Case Study: A Three-Helix Minibinder on an ArsR-Family Transcriptional Regulator from *Bacillus*

The target, an ArsR-family transcriptional regulator from *Bacillus*, had this sequence: MQKTILEMEKVSSILKLLGDKTRLAMMRMVYEQEYCVCNFVDIFKMSQPSISQHVRKLKDAGLVTEERRGQWIYYSMNTESEYYELVQDVIRHVDLPEGAITCDDNCCN

The starting binder, a minibinder of 81 residues, had this one: SLEEIRDELTDIMNQFSYLRHRVREKLEKTGNPAYERLAESIKAIMRLGKEDGLSEEESRAFLKYLRGQMELFQREFAALQ

Co-folded model of the target and the binder:
Amino acid sequence: MQKTILEMEKVSSILKLLGDKTRLAMMRMVYEQEYCVCNFVDIFKMSQPSISQHVRKLKDAGLVTEERRGQWIYYSMNTESEYYELVQDVIRHVDLPEGAITCDDNCCN
Amino acid sequence: SLEEIRDELTDIMNQFSYLRHRVREKLEKTGNPAYERLAESIKAIMRLGKEDGLSEEESRAFLKYLRGQMELFQREFAALQ
């Protein structure tokens, strides 16, 4: 089937999360590829605690997964989330933030 | 615990990333090559964060080293401003 019915309360909470400009952009980015906190710091020009708070909310809602590599944590879209299609429907309306594709990778290199 | 030390290591790596961002902002505004050199030094320390498989003892030593480097970088950044 092409449509999955989700609970009203859950959809509302996901939309509230994505209503934040920074978290919306983060979801748009991780749809394309994985990123670590240092990439988000460079692109959004925000403090590490602020970035970490946003990412934590996305992770707690099950929208991103994380993988530790050395002392760095990489974040990816959670394609197994029951909200995956909802998130896709929202983020397809916005472009990547400026610099997201041309960002020098500073964490692994 | 090892988990706590690992969390602290990730946290300080993110702090290096933020400091490098601030240094690069100053480089962009001023063109002063001292900022470029500082940003490169911070990046070199960030690359050490790729090291995996550290014991608890090694992780504690690494954290102590990184804290010392953070203090040195912060003092250098302040001196340039």
């Amino acid at each position: 089937m092409q449509k999955t019915i989700l609970e009203m309360e859950k959809v509302s909470s996901i939309l509230k999360l994505l209503g934040d400009k920074t978290r919306l952009a983060m979801m748009r980015m991780v749809y394309e590829q994985e990123y670590c906190v240092c990439n988000f710091v460079d692109i959004f020009k925000m403090s590490q605690p602020s970035i970490s708070q946003h990412v934590r909310k996305l992770k707690d809602a099950g929208l991103v997964t994380e993988e530790r590599r050395g002392q760095w944590i990489y974040y990816s879209m959670n394609t197994e989330s029951e909200y995956y299609e909802l998130v896709q429907d929202v983020i397809r309306h916005v472009d990547l933030p400026e610099g997201a594709i041309t960002c020098d990778d500073n964490c692994c290199n | 615990s090892l988990e706590e030390i690992r969390d602290e290591l990730t946290d300080i790596m993110n702090q290096f990333s933020y400091l490098r961002h601030r240094v690069r902002e100053k480089l962009e505004k001023t063109g002063n090559p001292a900022y470029e050199r500082l940003a490169e030094s911070i990046k070199a320390i960030m690359r050490l964060g790729k090291e995996d498989g550290l014991s608890e003892e090694e992780s504690r030593a690494f954290l102590k080293y990184l804290r010392g480097q953070m203090e040195l970088f912060q003092r250098e950044f302040a001196a340039l401003q």

ArsR-family proteins are winged-helix DNA-binding repressors, many of which respond to metal ions. The site on this one had three parts: a helical surface that included target residues Val37, Cys38, Val41, Asp42 and Gln48, with the loop residues Lys45 to Ser47 beside it; a pair of strands, Arg68-Arg69 and Trp72-Ile73, joined through Gly70 and Gln71; and a tail from Asp105 to Asn109. Helix 1 of the binder lay across the first two parts, while helix 2 and the loop after it reached the strands and the tail. Both the structures and the binding outcomes described here were computed from models of the two proteins together; none was measured.

The starting design was the first incumbent. Its Leu9, on helix 1, was exchanged in the Leu9 to Thr mutant. Following this substitution, the complex with the target was predicted to be less stable, and the incumbent stayed. Leu9 had rested on target Gln71, and Thr9 still did. Binder Lys50, on helix 2, lost its contact with target Cys108. A likely reason is that threonine, smaller and more polar than leucine, offered less nonpolar surface at this point.

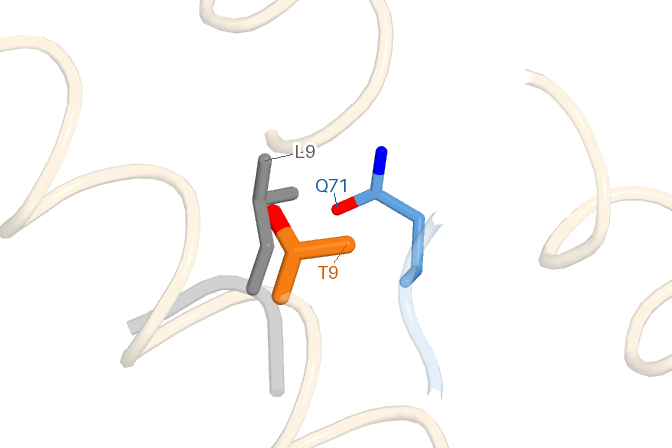
Leu9 to Thr beside target Gln71, with the old side chain in gray, the new one in orange and the target residue in blue. In every panel, a dashed line is a polar contact in that particular model; the text goes by what most predictions agree on, which may be fewer bonds.

Two substitutions were made together in the next mutant: Met13 to Ile on helix 1 and Glu51 to Asp in the loop after helix 2. With them, the binder was expected to bind the target far less avidly, and neither was kept. Met13 had lain against target Trp72, and the backbone of Glu51 had hydrogen-bonded to target Gln71. In the mutant, neither new residue could be placed reliably against the target. The contacts therefore show a loss of definition but not its cause, and the two changes cannot be separated.

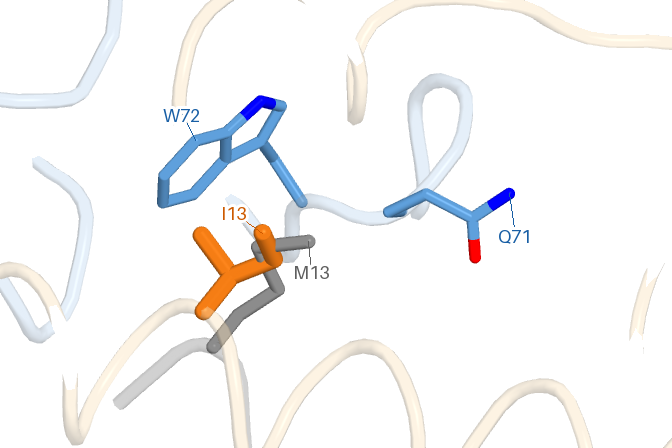
Met13 to Ile, shown with target Gln71 and Trp72.

Thr10, one position along from Leu9, was replaced in the Thr10 to Pro mutant. This variant, scored against the target, showed a predicted gain in affinity and became the incumbent. Thr10 had made two side-chain hydrogen bonds, one to target Arg68 and one to the backbone of target Gln71, and had touched target Ile73. Pro10 gave up both bonds, kept Ile73 and lay against Arg68, while binder Met13 now also reached Gln71. It may be that nonpolar contact was worth more here than the lost hydrogen bonds.

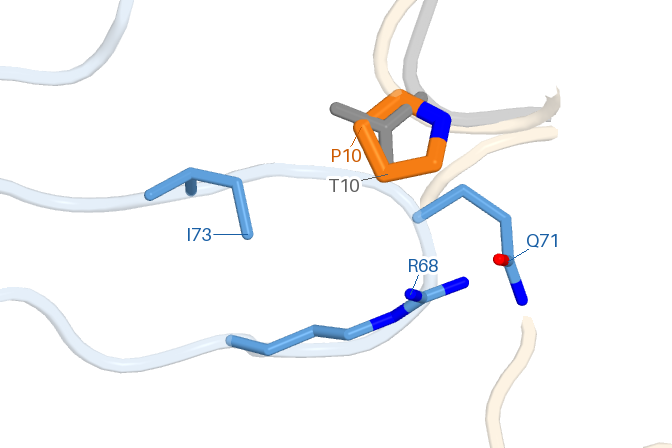
Thr10 to Pro, shown with target Arg68, Gln71 and Ile73.

Gln15, also on helix 1, sat at the margin of the interface, just grazing target Gln48. Within the binder, the Gln15 to Glu change was predicted to leave affinity for the target about the same, and it was not carried forward. Glu15 grazed Gln48 just as lightly. Elsewhere, binder Arg6 drew away from target Arg68, a neighbor of like charge. A side chain with so little contact probably had little to gain or lose from a negative charge.

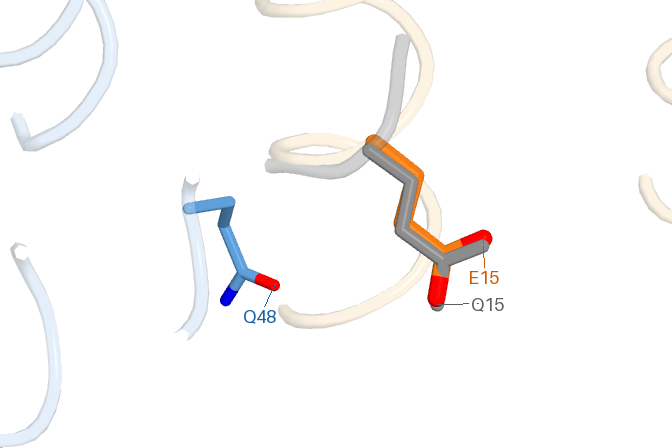
Gln15 to Glu, shown with target Gln48.

The next mutant paired Ser17 to Ala on helix 1 with Asp52 to Pro in the loop after helix 2. Together, these substitutions were predicted to strengthen binding to the target, and both entered the incumbent. Ser17 had touched target Cys38 and Val41; Ala17 kept only Cys38. Asp52 had rested on target Gly70, which Pro52 scarcely met, and the backbone hydrogen bond from binder Glu51 to target Gln71 disappeared. The contacts became sparser, so they do not explain the gain, nor do they show which substitution was responsible.

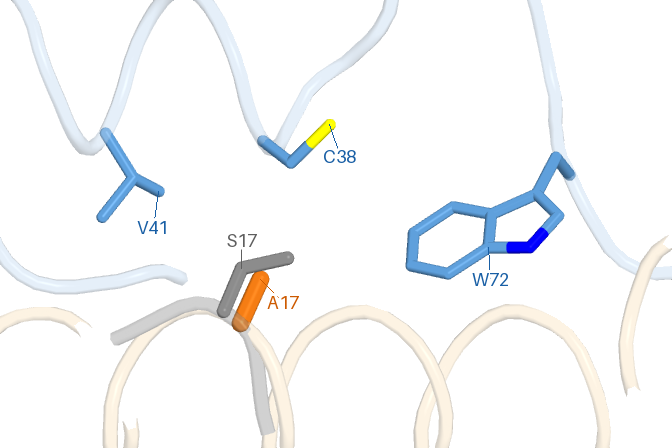
Ser17 to Ala, shown with target Cys38, Val41 and Trp72.

Arg6, near the start of helix 1, hydrogen-bonded through its backbone to target Arg68 while its side chain lay close to that same positive charge. Following Arg6 to Gln, the complex with the target was predicted to be about equally stable, and the incumbent was retained. Gln6 kept the backbone bond, removed the like charge and added a hydrogen bond from its side chain to Arg68. The preserved backbone bond may matter more here than the side chain does.

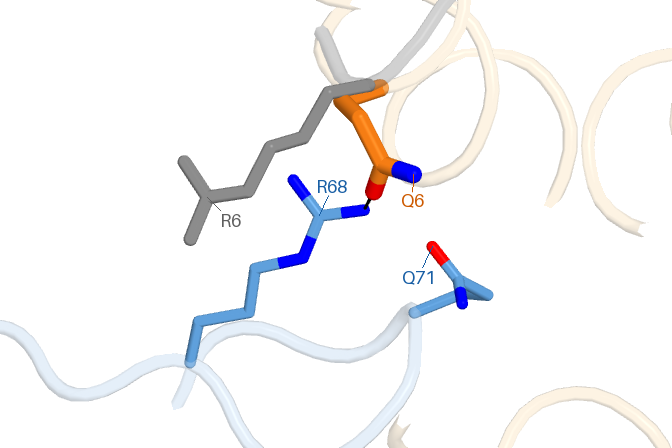
Arg6 to Gln, shown with target Arg68 and Gln71.

Tyr18, further along helix 1, was exchanged in the Tyr18 to Val mutant. With this substitution, the binder was predicted to bind the target more avidly, and Val18 was carried forward. Tyr18 had lain over target Met46 and Ser47; Val18 turned instead to target Val41. Around it, the backbone of binder Asp11 bonded to target Gln48, and binder Asn14 exchanged its contact with Gln48 for Cys38, including a hydrogen bond to that residue's backbone. On helix 2, Lys43 lost a salt bridge with target Asp105, and Arg47 lost a hydrogen bond to the backbone of target Asn109. A compact nonpolar side chain probably suited Val41 better than the large tyrosine ring, enough to outweigh the losses at the tail.

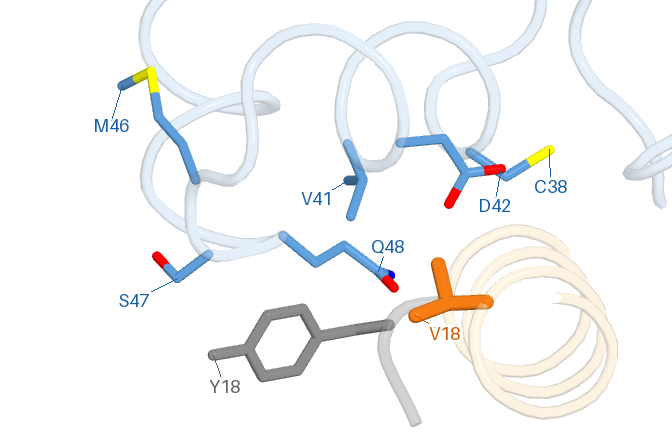
Tyr18 to Val, shown with target Cys38, Val41, Asp42, Met46, Ser47 and Gln48.

Two polar residues of helix 1 were then replaced together, Asn14 to Ile and His21 to Val. This double variant, scored against the target, showed a modeled gain in affinity, and both substitutions joined the incumbent. Asn14 had contacted target Val37 and Cys38 and bonded to the backbone of Cys38; Ile14 met Val37 and Gln48. His21 had rested on target Asp42, whereas Val21 lay against Val41 and the neighboring Lys45. Binder Ala17 now touched Val41 as well, in place of Cys38. Added nonpolar contact with the target's valines is a plausible reason, though the two changes were not tested apart.

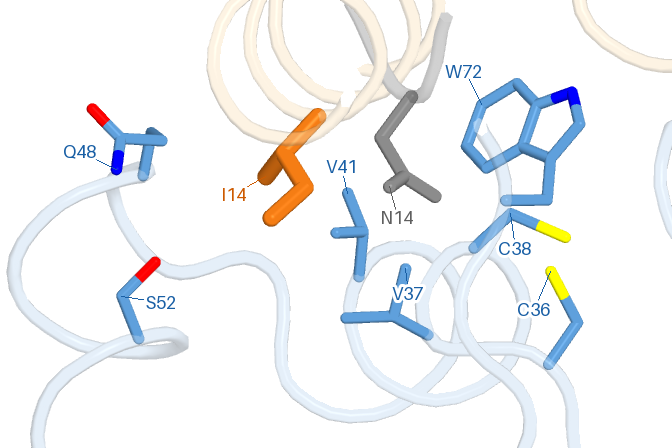
Asn14 to Ile, shown with target Cys36, Val37, Cys38, Val41, Gln48, Ser52 and Trp72.

Position 6 was revisited with an aromatic residue. Within the binder, the Arg6 to Tyr change was predicted not to alter affinity for the target appreciably, and Arg6 stayed. Tyr6 kept the backbone hydrogen bond to target Arg68 and laid its side chain against that residue. As with glutamine, the backbone bond survived, which may be why the side chain made so little difference.

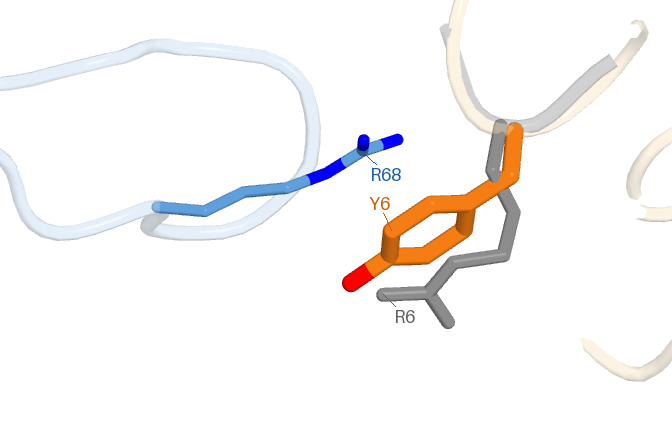
Arg6 to Tyr, shown with target Arg68.

Asp11 to Glu on helix 1 and Lys43 to Glu on helix 2 were combined in one mutant. The pair was predicted to leave binding to the target much as it was, and neither was adopted. Asp11 had rested on target Gln48; the longer Glu11 hydrogen-bonded to Gln48 and Ser52. Lys43 had touched target Asn106, but Glu43 held no lasting contact. Binder Arg20 gained a salt bridge with target Asp42. Gains and losses may have offset one another, although the pairing hides any individual effect.

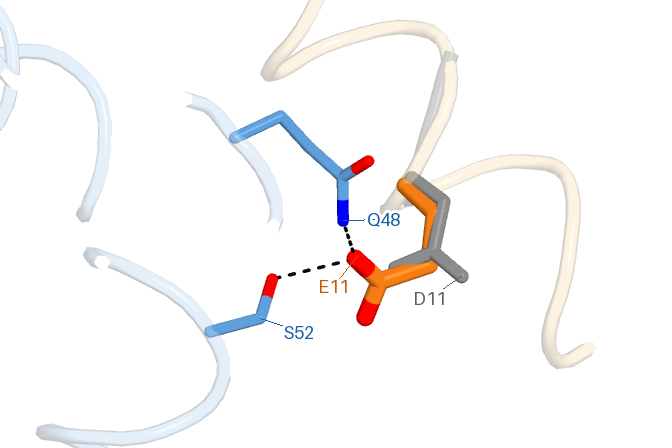
Asp11 to Glu, shown with target Gln48 and Ser52.

Met13 to Gln on helix 1 was tried together with Phe62 to Ile on helix 3. Following these substitutions, the complex with the target was predicted to be far less stable, and the incumbent stood. Met13 had lain against target Gln71 and Trp72, and Phe62 had also met Gln71. Neither replacement settled into a dependable position in the model. Both changes reduced nonpolar or aromatic surface near Gln71, a possible cause, but their shares cannot be divided.

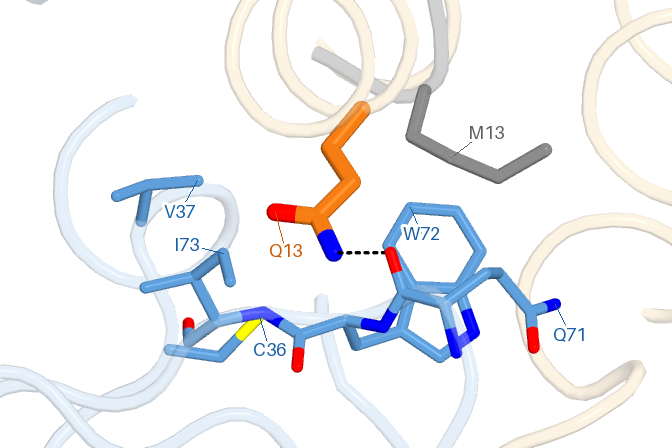
Met13 to Gln, shown with target Cys36, Val37, Gln71, Trp72 and Ile73.

Leu9 to Phe and Ala17 to Thr, both on helix 1, formed the next mutant. With them, the binder was predicted to bind the target far less avidly, and neither was kept. Phe9 still rested on target Gln71, and Thr17 touched Cys38 as well as Val41. Nearby, however, binder Pro10 lost target Arg68, Val18 lost Ser47 and Val21 lost Val41, despite a new hydrogen bond from Asp11 to Gln48 and one from the backbone of Glu51 to Gln71. Both new side chains were larger, and the added bulk may have disturbed the fit of the helix; which one mattered more is unknown.

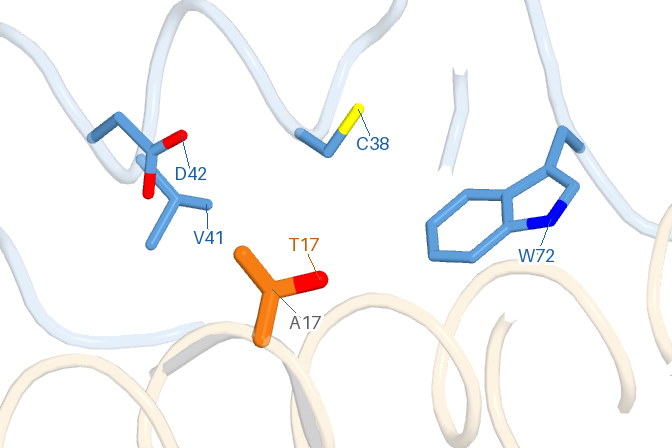
Ala17 to Thr, shown with target Cys38, Val41, Asp42 and Trp72.

On helix 2, Arg47 to His and Lys50 to Asn were introduced together. This variant, scored against the target, showed essentially no predicted change in affinity, and the incumbent remained. Arg47 had made no lasting contact, while His47 rested on target Asn109. The side chain of Lys50 had hydrogen-bonded to the backbone of Asn109; that of Asn50 bonded to the backbone of Cys108 instead. One tail contact seems to have substituted for another.

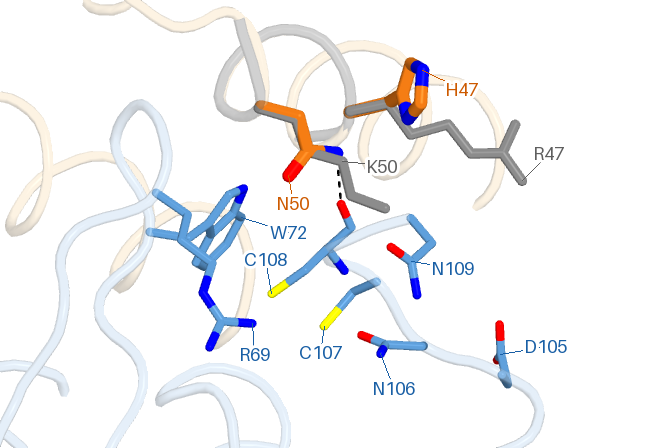
Arg47 to His and Lys50 to Asn, shown with target Arg69, Trp72, Asp105, Asn106, Cys107, Cys108 and Asn109.

Val21 to Leu on helix 1 was paired with Lys43 to His on helix 2. Within the binder, these changes were predicted to leave affinity for the target about where it was, and neither was carried forward. Val21 had touched target Val41 and Lys45; Leu21 kept only Lys45. Lys43 had met target Asn106, a contact His43 did not hold. Binder Asp11 and Gln15 each gained a hydrogen bond to target Gln48. Leucine kept the nonpolar character of position 21, which may account for the small effect.

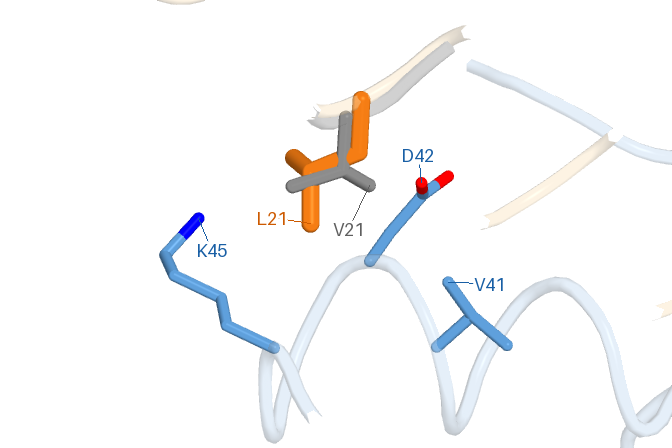
Val21 to Leu, shown with target Val41, Asp42 and Lys45.

Lys50 was then changed alone, in the Lys50 to Met mutant. This substitution was predicted to leave binding to the target largely as it was, and Lys50 stayed. Its hydrogen bond to the backbone of target Asn109 was lost, and Met50 lay against target Cys108 instead. Nonpolar contact may have made up for the missing bond.

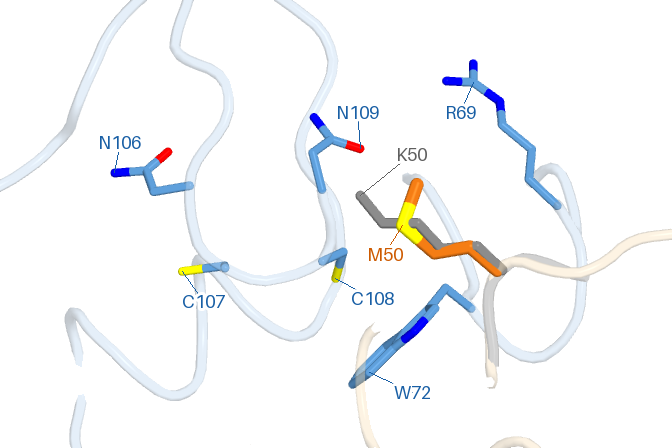
Lys50 to Met, shown with target Arg69, Trp72, Asn106, Cys107, Cys108 and Asn109.

Leu9 was examined once more, in the Leu9 to Glu mutant. Following this substitution, the complex with the target was predicted to be far less stable, and the incumbent was unchanged. Glu9 still touched target Gln71 and even formed a salt bridge with target Arg68. That new bond evidently did not compensate in the prediction, perhaps because a charged side chain was a poor replacement for a nonpolar one here.

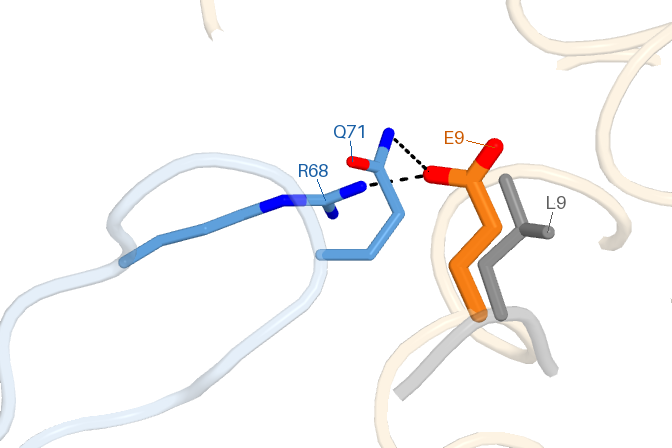
Leu9 to Glu, shown with target Arg68 and Gln71.

The overall best design was therefore the incumbent carrying Thr10 to Pro, Asn14 to Ile, Ser17 to Ala, Tyr18 to Val, His21 to Val and Asp52 to Pro, and it was predicted to bind far better than the starting design: SLEEIRDELPDIMIQFAVLRVRVREKLEKTGNPAYERLAESIKAIMRLGKEPGLSEEESRAFLKYLRGQMELFQREFAALQ

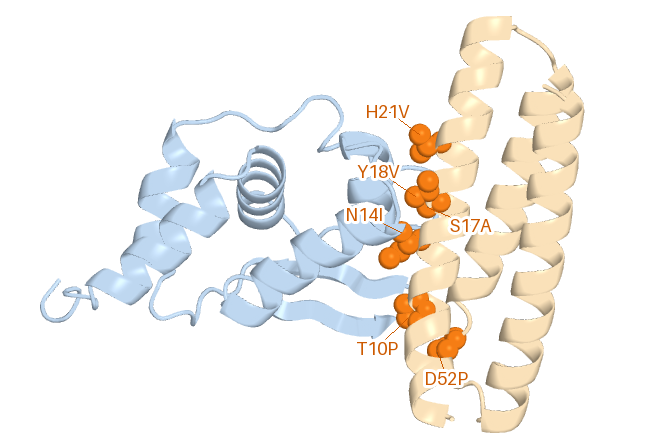
The whole final complex, with the target in pale blue, the binder in pale orange and the side chains that differ from the start as orange spheres.

What this target wants, as far as the predictions show, is a largely nonpolar face on helix 1 of the binder. At position 9 they favored leucine, which rests on target Gln71: threonine alone was worse and glutamate alone far worse, while phenylalanine was far worse only in company with Ala17 to Thr. Position 10 favored proline over threonine, against target Arg68, Gln71 and Ile73. Methionine at 13, against Gln71 and Trp72, is best kept, since both mutants that replaced it fared far worse, though each carried a second change.

Toward target Val37, Val41 and Lys45, the predictions favored compact nonpolar side chains: valine at 18, on its own evidence, and, with less certainty because they were tested in pairs, isoleucine at 14, alanine at 17 and valine at 21, where leucine also seemed tolerable. Phe62, on helix 3, is prudent to retain for the same guarded reason as Met13.

Other positions appeared permissive. Position 6 accepted arginine, glutamine or tyrosine while its backbone bond to target Arg68 persisted, and position 50 accepted lysine or methionine, and asparagine in a pair. Glutamate at 15 changed little, as did the paired changes at 11, 43 and 47. The predictions thus advise against placing charge at position 9, against adding bulk at 9 and 17 together, and against assuming that a new hydrogen bond or salt bridge will repay the loss of well-placed nonpolar contact.